Side-chain changes in a minibinder against a YheC/D like ATP-grasp protein

The target was a YheC/D like ATP-grasp sequence from Anaerobranca californiensis: MLLQKKTEGYSIANKTIDKPIEFSAIEEVVGHIKGFSKGYLVQEFIDNKRVGTNFFDIRIYVQKNLWGRWQVTGGISRIAVNKSFITNLVKKVVDFSEPLKGHYCPKLQVDIIDTLETISLQVANILDEKLGPLGELAVDYCIGLNDQPYIIEVNGKPMKTIAKRLQSPTLYNNLYLRPMEYAYYLAKKNNTP

The starting binder had three helices and 87 residues: NYKSYFRSMAEEIAEEYKEEFEENVGDDDEKKEKWEEQEEDFWDVVEDILDFFDDGDDDDDDDDDDEKFMKLLKEIIKTINSFEKLI

Structure prediction before any mutation:
Amino acid sequence: MLLQKKTEGYSIANKTIDKPIEFSAIEEVVGHIKGFSKGYLVQEFIDNKRVGTNFFDIRIYVQKNLWGRWQVTGGISRIAVNKSFITNLVKKVVDFSEPLKGHYCPKLQVDIIDTLETISLQVANILDEKLGPLGELAVDYCIGLNDQPYIIEVNGKPMKTIAKRLQSPTLYNNLYLRPMEYAYYLAKKNNTP
Amino acid sequence: NYKSYFRSMAEEIAEEYKEEFEENVGDDDEKKEKWEEQEEDFWDVVEDILDFFDDGDDDDDDDDDDEKFMKLLKEIIKTINSFEKLI
Repeated sequence: MLLQKKTEGYSIANKTIDKPIEFSAIEEVVGHIKGFSKGYLVQEFIDNKRVGTNFFDIRIYVQKNLWGRWQVTGGISRIAVNKSFITNLVKKVVDFSEPLKGHYCPKLQVDIIDTLETISLQVANILDEKLGPLGELAVDYCIGLNDQPYIIEVNGKPMKTIAKRLQSPTLYNNLYLRPMEYAYYLAKKNNTP
Repeated sequence: NYKSYFRSMAEEIAEEYKEEFEENVGDDDEKKEKWEEQEEDFWDVVEDILDFFDDGDDDDDDDDDDEKFMKLLKEIIKTINSFEKLI
């Protein structure tokens, strides 16, 4: 669901409804939202880089390994169907570096990749400390028009089967392997007093 | 709670593949039977790994435990990839 402030009011768009609902005042928006039977998360909408006209995100998987250490396992990019502002309507899944090739030279691609991986590890360490123990996360990003990465979402139980849509089995196999390595690490740790 | 963590991960894998099987294959009885056989094989390997975790507490420790675990990981990856072939 997308809320927009417009010159003369507000609009709400839903991915399942093609036409937005228009409002003239913020109080009407609040009244509409209070009618929802479920809780929603409200977040800032970032206008962002695209592949052609298609929105994409980047998902970085981070998992603890055989030594109990956070590690980037890999990542994907979901390219949305035409003009969708959400990636749940997925046209294509590619390696997370692929959308960068249309926007950046190889050196900047490496810099952005390093940044995404570093932030993902930092997020994992912070959340593990505050909410832990955790064994895996996925961090979803978009790239703003200012070329900065923005975190869209952090998932504690990331879907793994979507990675099979990549042609290479390496990420897919590692997504299952690493949690089992971590379980073994925990088993060895529990033999101490 | 390493057993609970491992069992939860195995349940998530099985659930995710079951949903995909039902979406892509439907009511083909031959494929349903093969799927049930594959589910049994998967859970057999999961139980072997859980048993390995219990035996690790009873043994004098040596480096062979790591090798045994890696063999079990190869087995479970094979069973996961076998789900994929049925879809």

The site was largely helical. Target residues Tyr176, Leu177, Pro179, Met180, Ala183, Tyr184 and Ala187 formed a mostly nonpolar strip, flanked by polar groups such as Thr161 and Lys164. The binder laid its first and third helices along this strip, while its second reached Tyr184. Below, all mutations are in the binder, and residues numbered above 100 belong to the target. All structures and binding effects were predicted by computation, not measured.

Trial 1 put methionine in place of Ile49 and arginine in place of Ile77, and predicted binding improved over the starting design. In helix 3, Ile77 had only grazed the target, whereas arginine rested against Leu177. Its long stem and charged tip plausibly suited the strip's edge, although an indirect effect of Met49, which made no lasting target contact, remained possible. This variant became the baseline, the design to be mutated next.

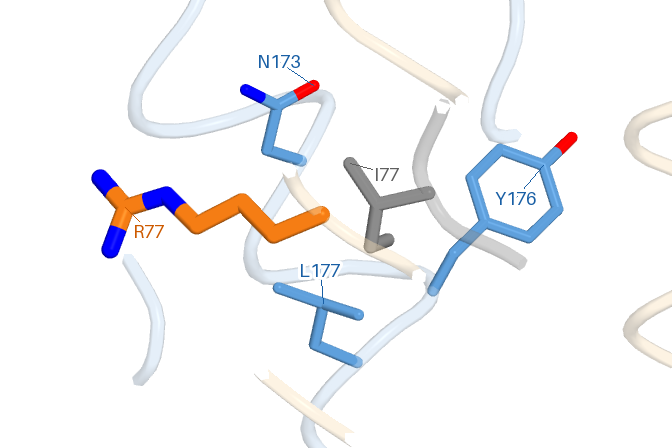
Arginine in place of Ile77 near target Asn173, Tyr176 and Leu177, with the old side chain gray, the new one orange and target residues blue. Dashes in these pictures mark polar contacts in a single prediction; the text goes by what most predictions agree on, which may be fewer bonds.

In trial 2, phenylalanine in place of Ile13, lysine in place of Glu20 and alanine in place of Leu73 sharply lowered predicted affinity. No reliable complex emerged, so only the old contacts offered clues. Lysine may have repelled Lys164, formerly the salt-bridge partner of Glu20, while alanine offered less cover for Leu177 and Met180, and phenylalanine may have crowded Tyr176. The baseline stood.

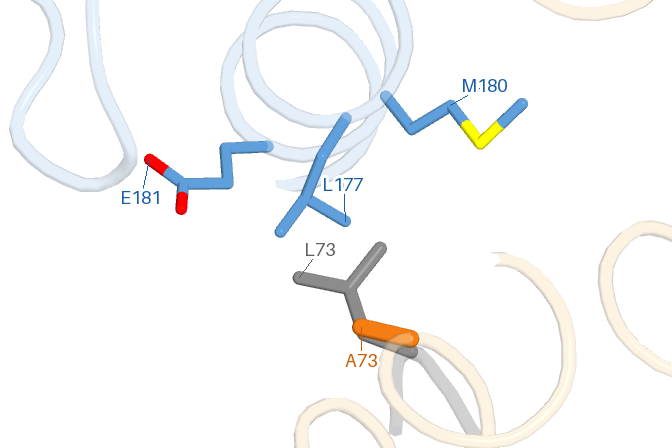
Alanine in place of Leu73, with target Leu177, Met180 and Glu181.

In trial 3, leucine in place of Phe53 and methionine in place of Ile76 were expected to make binding much tighter. Leu53, in helix 2, gave up Ala183 but kept Tyr184 and Ala187. Met76 reached Leu177 as well as the original partner, Met180, and binder Met9 gained Tyr176 and Met180. The pair probably fitted the nonpolar strip more closely, and both were carried forward.

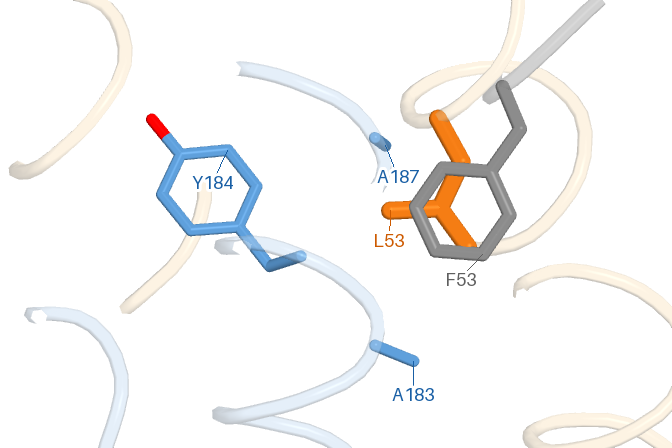
Leucine in place of Phe53, with target Ala183, Tyr184 and Ala187.

Trial 4, with lysine in place of Asp55 and alanine in place of Arg77, was predicted to give a poorer binder. Position 55 had no persistent target contact either way. Arg77 had hydrogen-bonded to Asn174 and leaned on Leu177, whereas alanine lost the bond and scarcely reached the leucine. That truncation seemed the likelier cause, and neither mutation was kept.

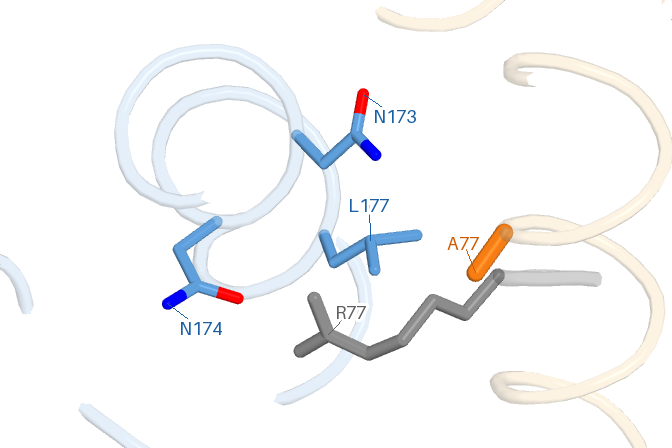
Alanine in place of Arg77, with target Asn173, Asn174 and Leu177.

Trial 5 put leucine in place of Glu16 and tyrosine in place of Asp66, and modelled binding deteriorated. Leu16 kept Thr161 and exchanged Lys164 for Tyr172. Binder Asp66 had made hydrogen bonds to Tyr184 and a salt bridge to Lys188, but tyrosine lay against the target's Leu66 instead. The new nonpolar contacts apparently did not repay the lost polar ones, and the pair was dropped.

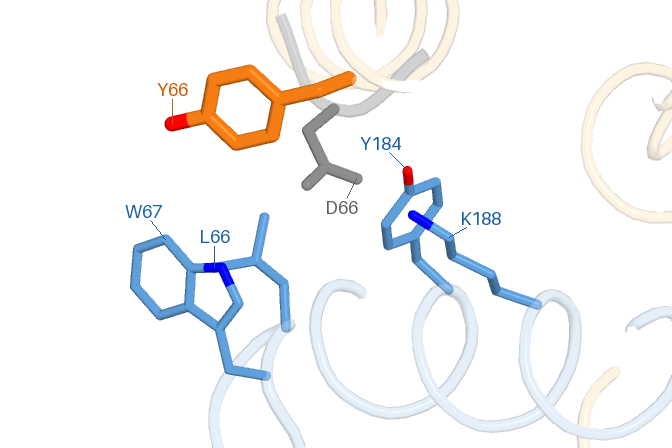
Tyrosine in place of binder Asp66, with target Leu66, Trp67, Tyr184 and Lys188.

In trial 6, tyrosine in place of Ala10, phenylalanine in place of Tyr17 and tyrosine in place of Met76 greatly lowered computed affinity. Tyr10, like alanine, only brushed the target. Phe17 left Tyr172 for Thr161 and Tyr176, and Tyr76 lost Leu177 while bonding to the backbone of Tyr176. The whole binder shifted, perhaps to accommodate the added rings, and its Tyr2 lost Ala187 and Asn190. None was retained.

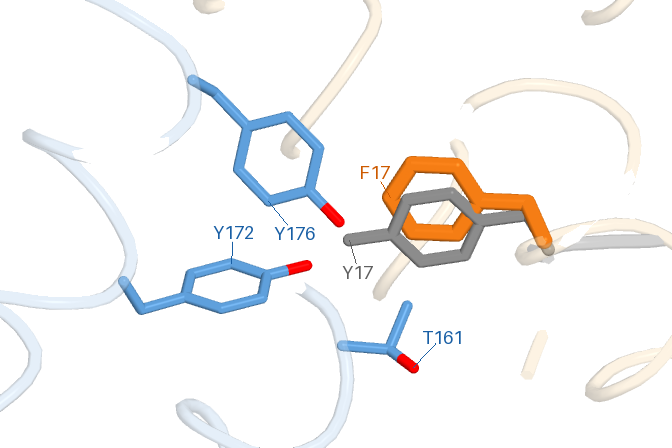
Phenylalanine in place of Tyr17 near target Thr161, Tyr172 and Tyr176, with the old binder superimposed on the new pose.

In trial 7, tryptophan in place of Arg77 and aspartate in place of Asn81 were expected to make binding much weaker. Tryptophan met Asn173 but gave up Asn174 and Leu177, and aspartate lost the hydrogen bond from Asn81 to Asn173. This suggested that helix 3 benefited from bonding to the two target asparagines. The baseline was unchanged.

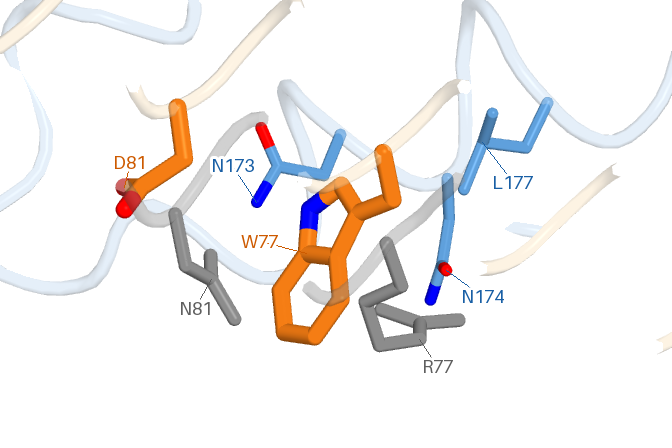
Tryptophan in place of Arg77 and aspartate in place of Asn81, with target Asn173, Asn174 and Leu177.

Trial 8, with glutamate in place of Arg77 and tyrosine in place of Asn81, was predicted to give a far poorer binder. Glutamate still lay against Leu177, but tyrosine found no stable partner, and the same hydrogen bonds disappeared. Nonpolar contact alone seemed insufficient here, and both mutations were discarded.

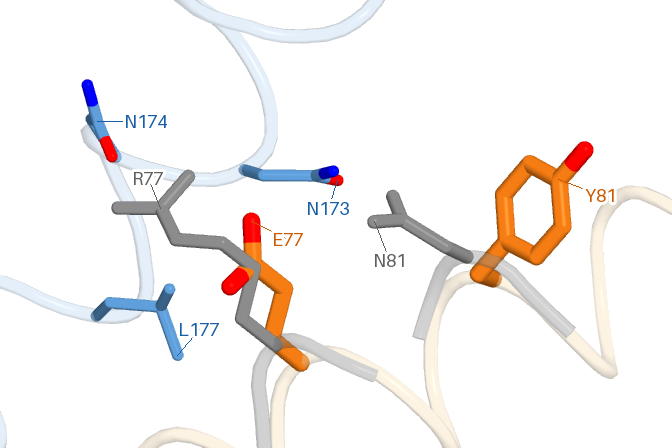
Glutamate in place of Arg77 and tyrosine in place of Asn81, with target Asn173, Asn174 and Leu177.

Trial 9 put tryptophan in place of Tyr2 and threonine in place of Leu73, and predicted binding deteriorated severely. At the start of helix 1, tryptophan kept Leu186 and Ala187 but traded Asn190 for Ala183. Leu73 had covered Leu177 and Glu181, whereas the shorter, more polar threonine hardly reached Leu177, possibly leaving a gap. Neither was adopted.

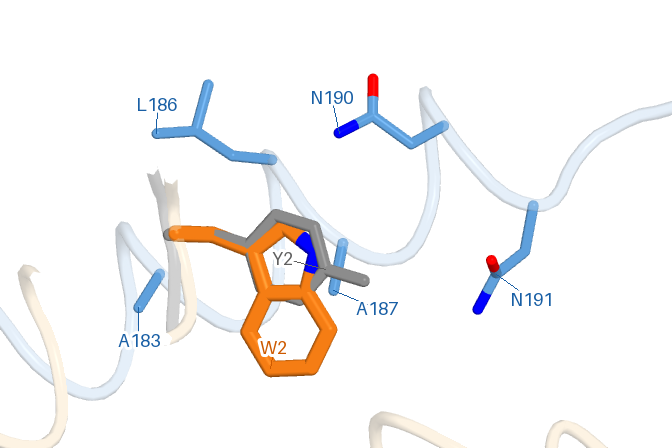
Tryptophan in place of Tyr2, with target Ala183, Leu186, Ala187 and Asn190.

In trial 10, tyrosine in place of Phe6, methionine in place of Leu53 and threonine in place of Phe69 steeply lowered predicted affinity. Phe6 had contacted Met180 and Ala183, while Leu53 and Phe69 both met Tyr184. The variant could not be placed with confidence, so burial of a hydroxyl and looser packing around Tyr184 were only possible explanations. The baseline remained.

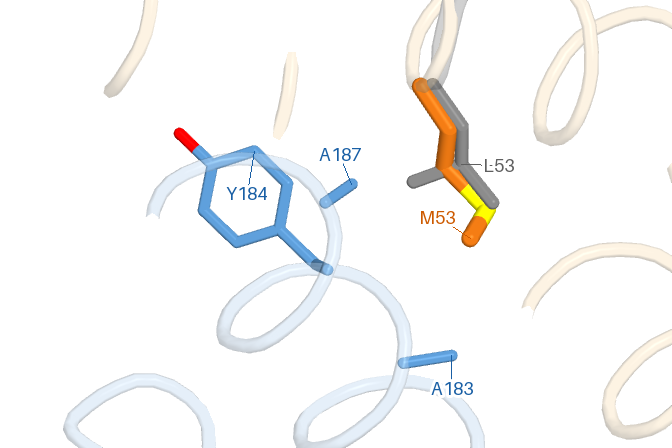
Methionine in place of Leu53 near target Ala183, Tyr184 and Ala187, with the variant superimposed on the earlier pose.

In trial 11, aspartate in place of Glu16, asparagine in place of Asp65 and alanine in place of Arg77 were expected to leave binding about the same. Asp16 kept Thr161, left Lys164 and gained a hydrogen bond to Tyr176. Asn65 preserved a backbone bond to Tyr184, and Ala77 again lost Asn174. A gain at position 16 may have offset a loss at 77. The variant was not carried forward.

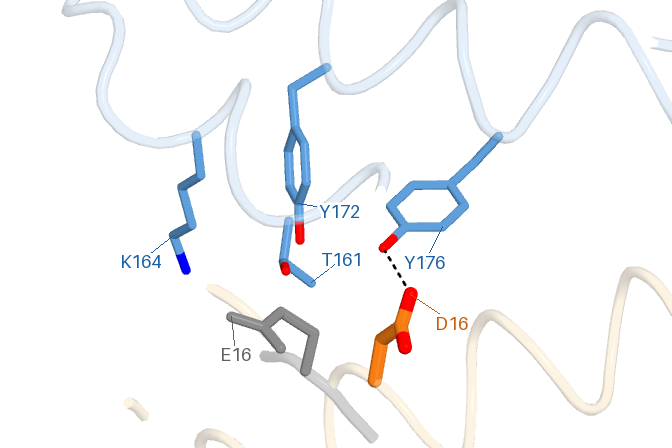
Aspartate in place of Glu16, with target Thr161, Lys164, Tyr172 and Tyr176.

Trial 12, with valine in place of Tyr5, isoleucine in place of Phe52 and arginine in place of Leu73, was predicted to give a much poorer binder. Valine lost Pro179, and isoleucine only skimmed Tyr184, where the ring had rested. Arg73 added a hydrogen bond to Asn174 and a salt bridge to Glu181, but approached the like charge of Arg178. The lost rings and repulsion probably outweighed these gains, and the baseline stood.

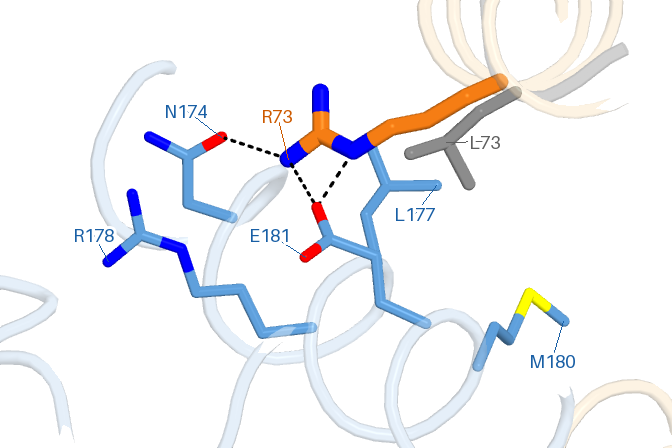
Arginine in place of Leu73, with target Asn174, Leu177, Arg178 and Glu181.

Trial 13 put threonine in place of both Asp54 and Ile80, and computed binding deteriorated. Position 54 lost only a glancing contact with Asn191. Ile80 had sat against Asn173 and Leu177, whereas threonine merely brushed Asn173, suggesting a need for a larger nonpolar group. Both mutations were set aside.

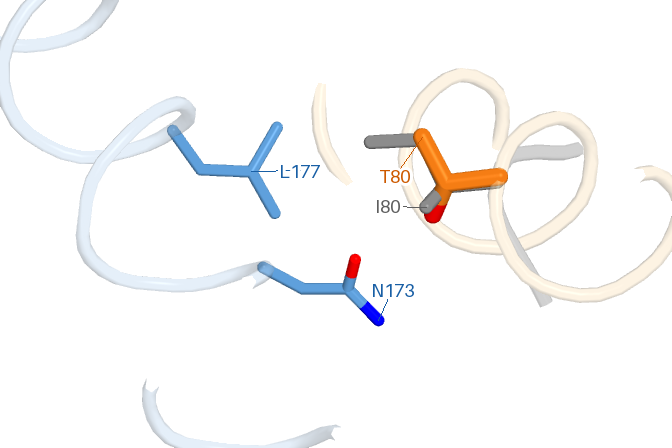
Threonine in place of Ile80, with target Asn173 and Leu177.

In trial 14, valine in place of Tyr5, isoleucine in place of Met9 and isoleucine in place of Asp65 greatly lowered modelled affinity. Ile9 kept methionine's partners, Tyr176, Pro179 and Met180, while Ile65 touched Tyr184 without the former backbone hydrogen bond. Val5 again lost Pro179, which pointed to a role for the tyrosine ring without isolating it. None was kept.

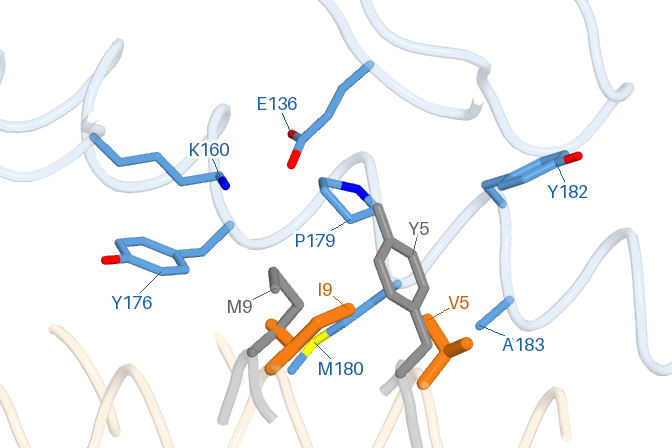
Isoleucine in place of Met9 and valine in place of Tyr5, with target Tyr176, Pro179, Met180 and Ala183.

In trial 15, lysine in place of Met9, aspartate in place of Glu16 and glycine in place of Asp57 were expected to make binding tighter. Lys9 left Tyr176 but kept Pro179 and Met180 and formed a salt bridge with Glu136, despite nearby Lys160. Binder Glu12 paired with that target lysine, so the charges plausibly balanced. Asp16 again bonded to Tyr176, and Gly57, in a loop, just grazed Asn191. All three entered the baseline.

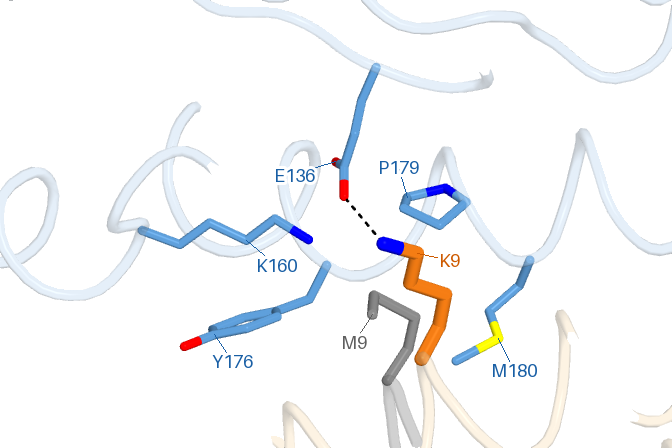
Lysine in place of Met9, with target Glu136, Lys160, Pro179 and Met180.

Trial 16, with tryptophan in place of Phe6, glutamate in place of Asp16 and serine in place of Asp66, was predicted to give a far poorer binder. Positions 6 and 16 kept their partners, so their contacts explained little. Ser66 retained only the backbone bond to Tyr184, although binder Asp62 and Asp65 took over pairing with Lys188. Imperfect compensation or crowding by tryptophan may have been responsible. The variant was dropped.

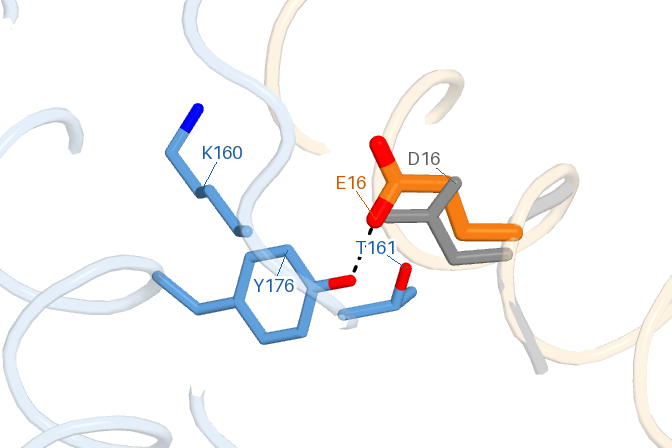
Glutamate in place of Asp16, with target Lys160, Thr161 and Tyr176.

Trial 17 put isoleucine in place of Tyr2, leucine in place of Ile13 and serine in place of Phe69, and predicted binding deteriorated greatly. The new contacts were too uncertain to read. Tyr2 had covered Leu186, Ala187 and Asn190, Ile13 had met Tyr176, and Phe69 had spanned Met180, Glu181 and Tyr184. Removing both rings probably cost too much packing, and the baseline stayed.

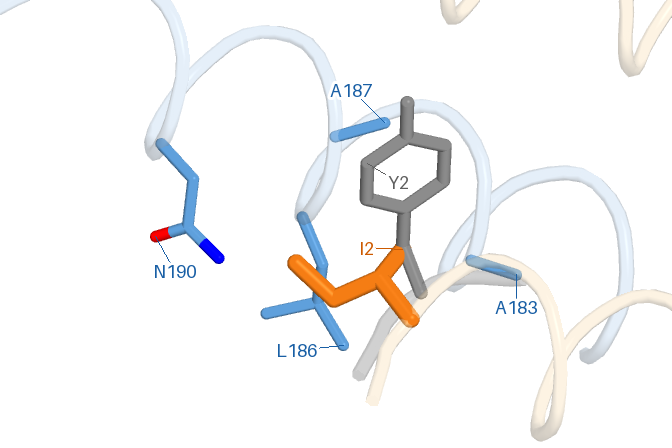
Isoleucine in place of Tyr2, with target Ala183, Leu186, Ala187 and Asn190.

In trial 18, threonine in place of Ile13, valine in place of Glu20 and leucine in place of Ile80 raised predicted affinity. Thr13 stayed against Tyr176. Val20 gave up the salt bridge to Lys164 but nestled against both that residue and Thr161, and Leu80 reached Asn173 as well as Leu177. Binder Tyr17 gained a hydrogen bond to Asn173, and Met49 now met Met180. A closer fit apparently outweighed the lost charge pair, and all three mutations were kept.

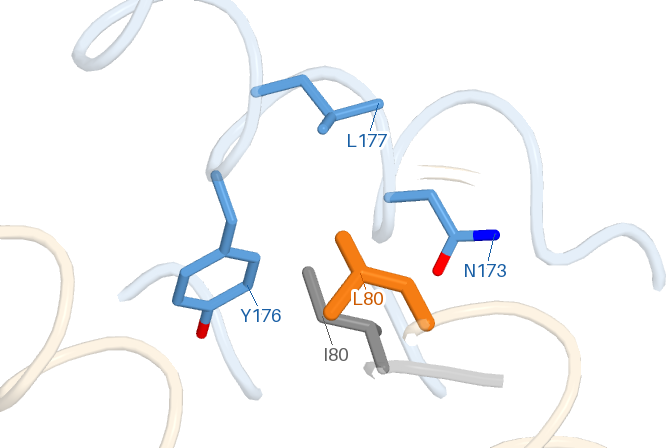
Leucine in place of Ile80, with target Asn173, Tyr176 and Leu177.

This last variant was the best overall, with a confidently modelled interface and far better predicted binding than the start: NYKSYFRSKAEETAEDYKEVFEENVGDDDEKKEKWEEQEEDFWDVVEDMLDFLDDGGDDDDDDDDDEKFMKLLKEMRKTLNSFEKLI

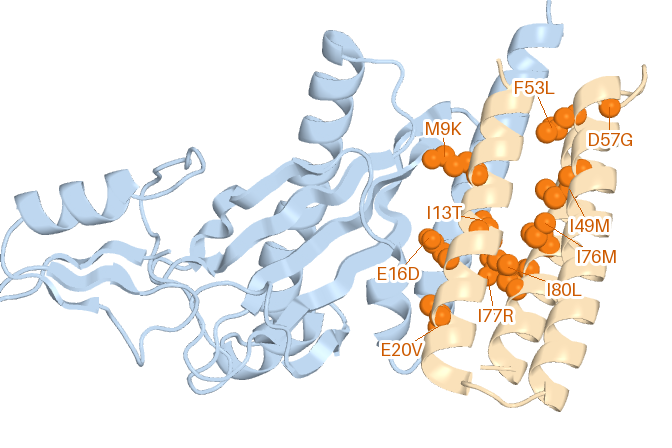
The final complex, with the target pale blue, the binder pale orange and side chains that differ from the start as orange spheres.

The predictions favored a binder that covered the target's nonpolar strip with aromatic rings at positions 2, 5, 6, 52 and 69, leucines at 53, 73 and 80, and methionine at 76. Around that core, they favored matched polar groups: Lys9 and Glu12 opposite target Glu136 and Lys160, Asp16 at Tyr176, Asp66 at Tyr184 and Lys188, and Arg77 and Asn81 at Asn174 and Asn173. Compact, branched side chains suited positions 13 and 20.

The changes to avoid, by the same predictions, were removing the core rings, shortening or charging Leu73, adding bulky rings against Met180, and giving up the hydrogen bonds of helix 3. Because every trial combined mutations, these preferences remained inferences, best supported where they recurred across trials.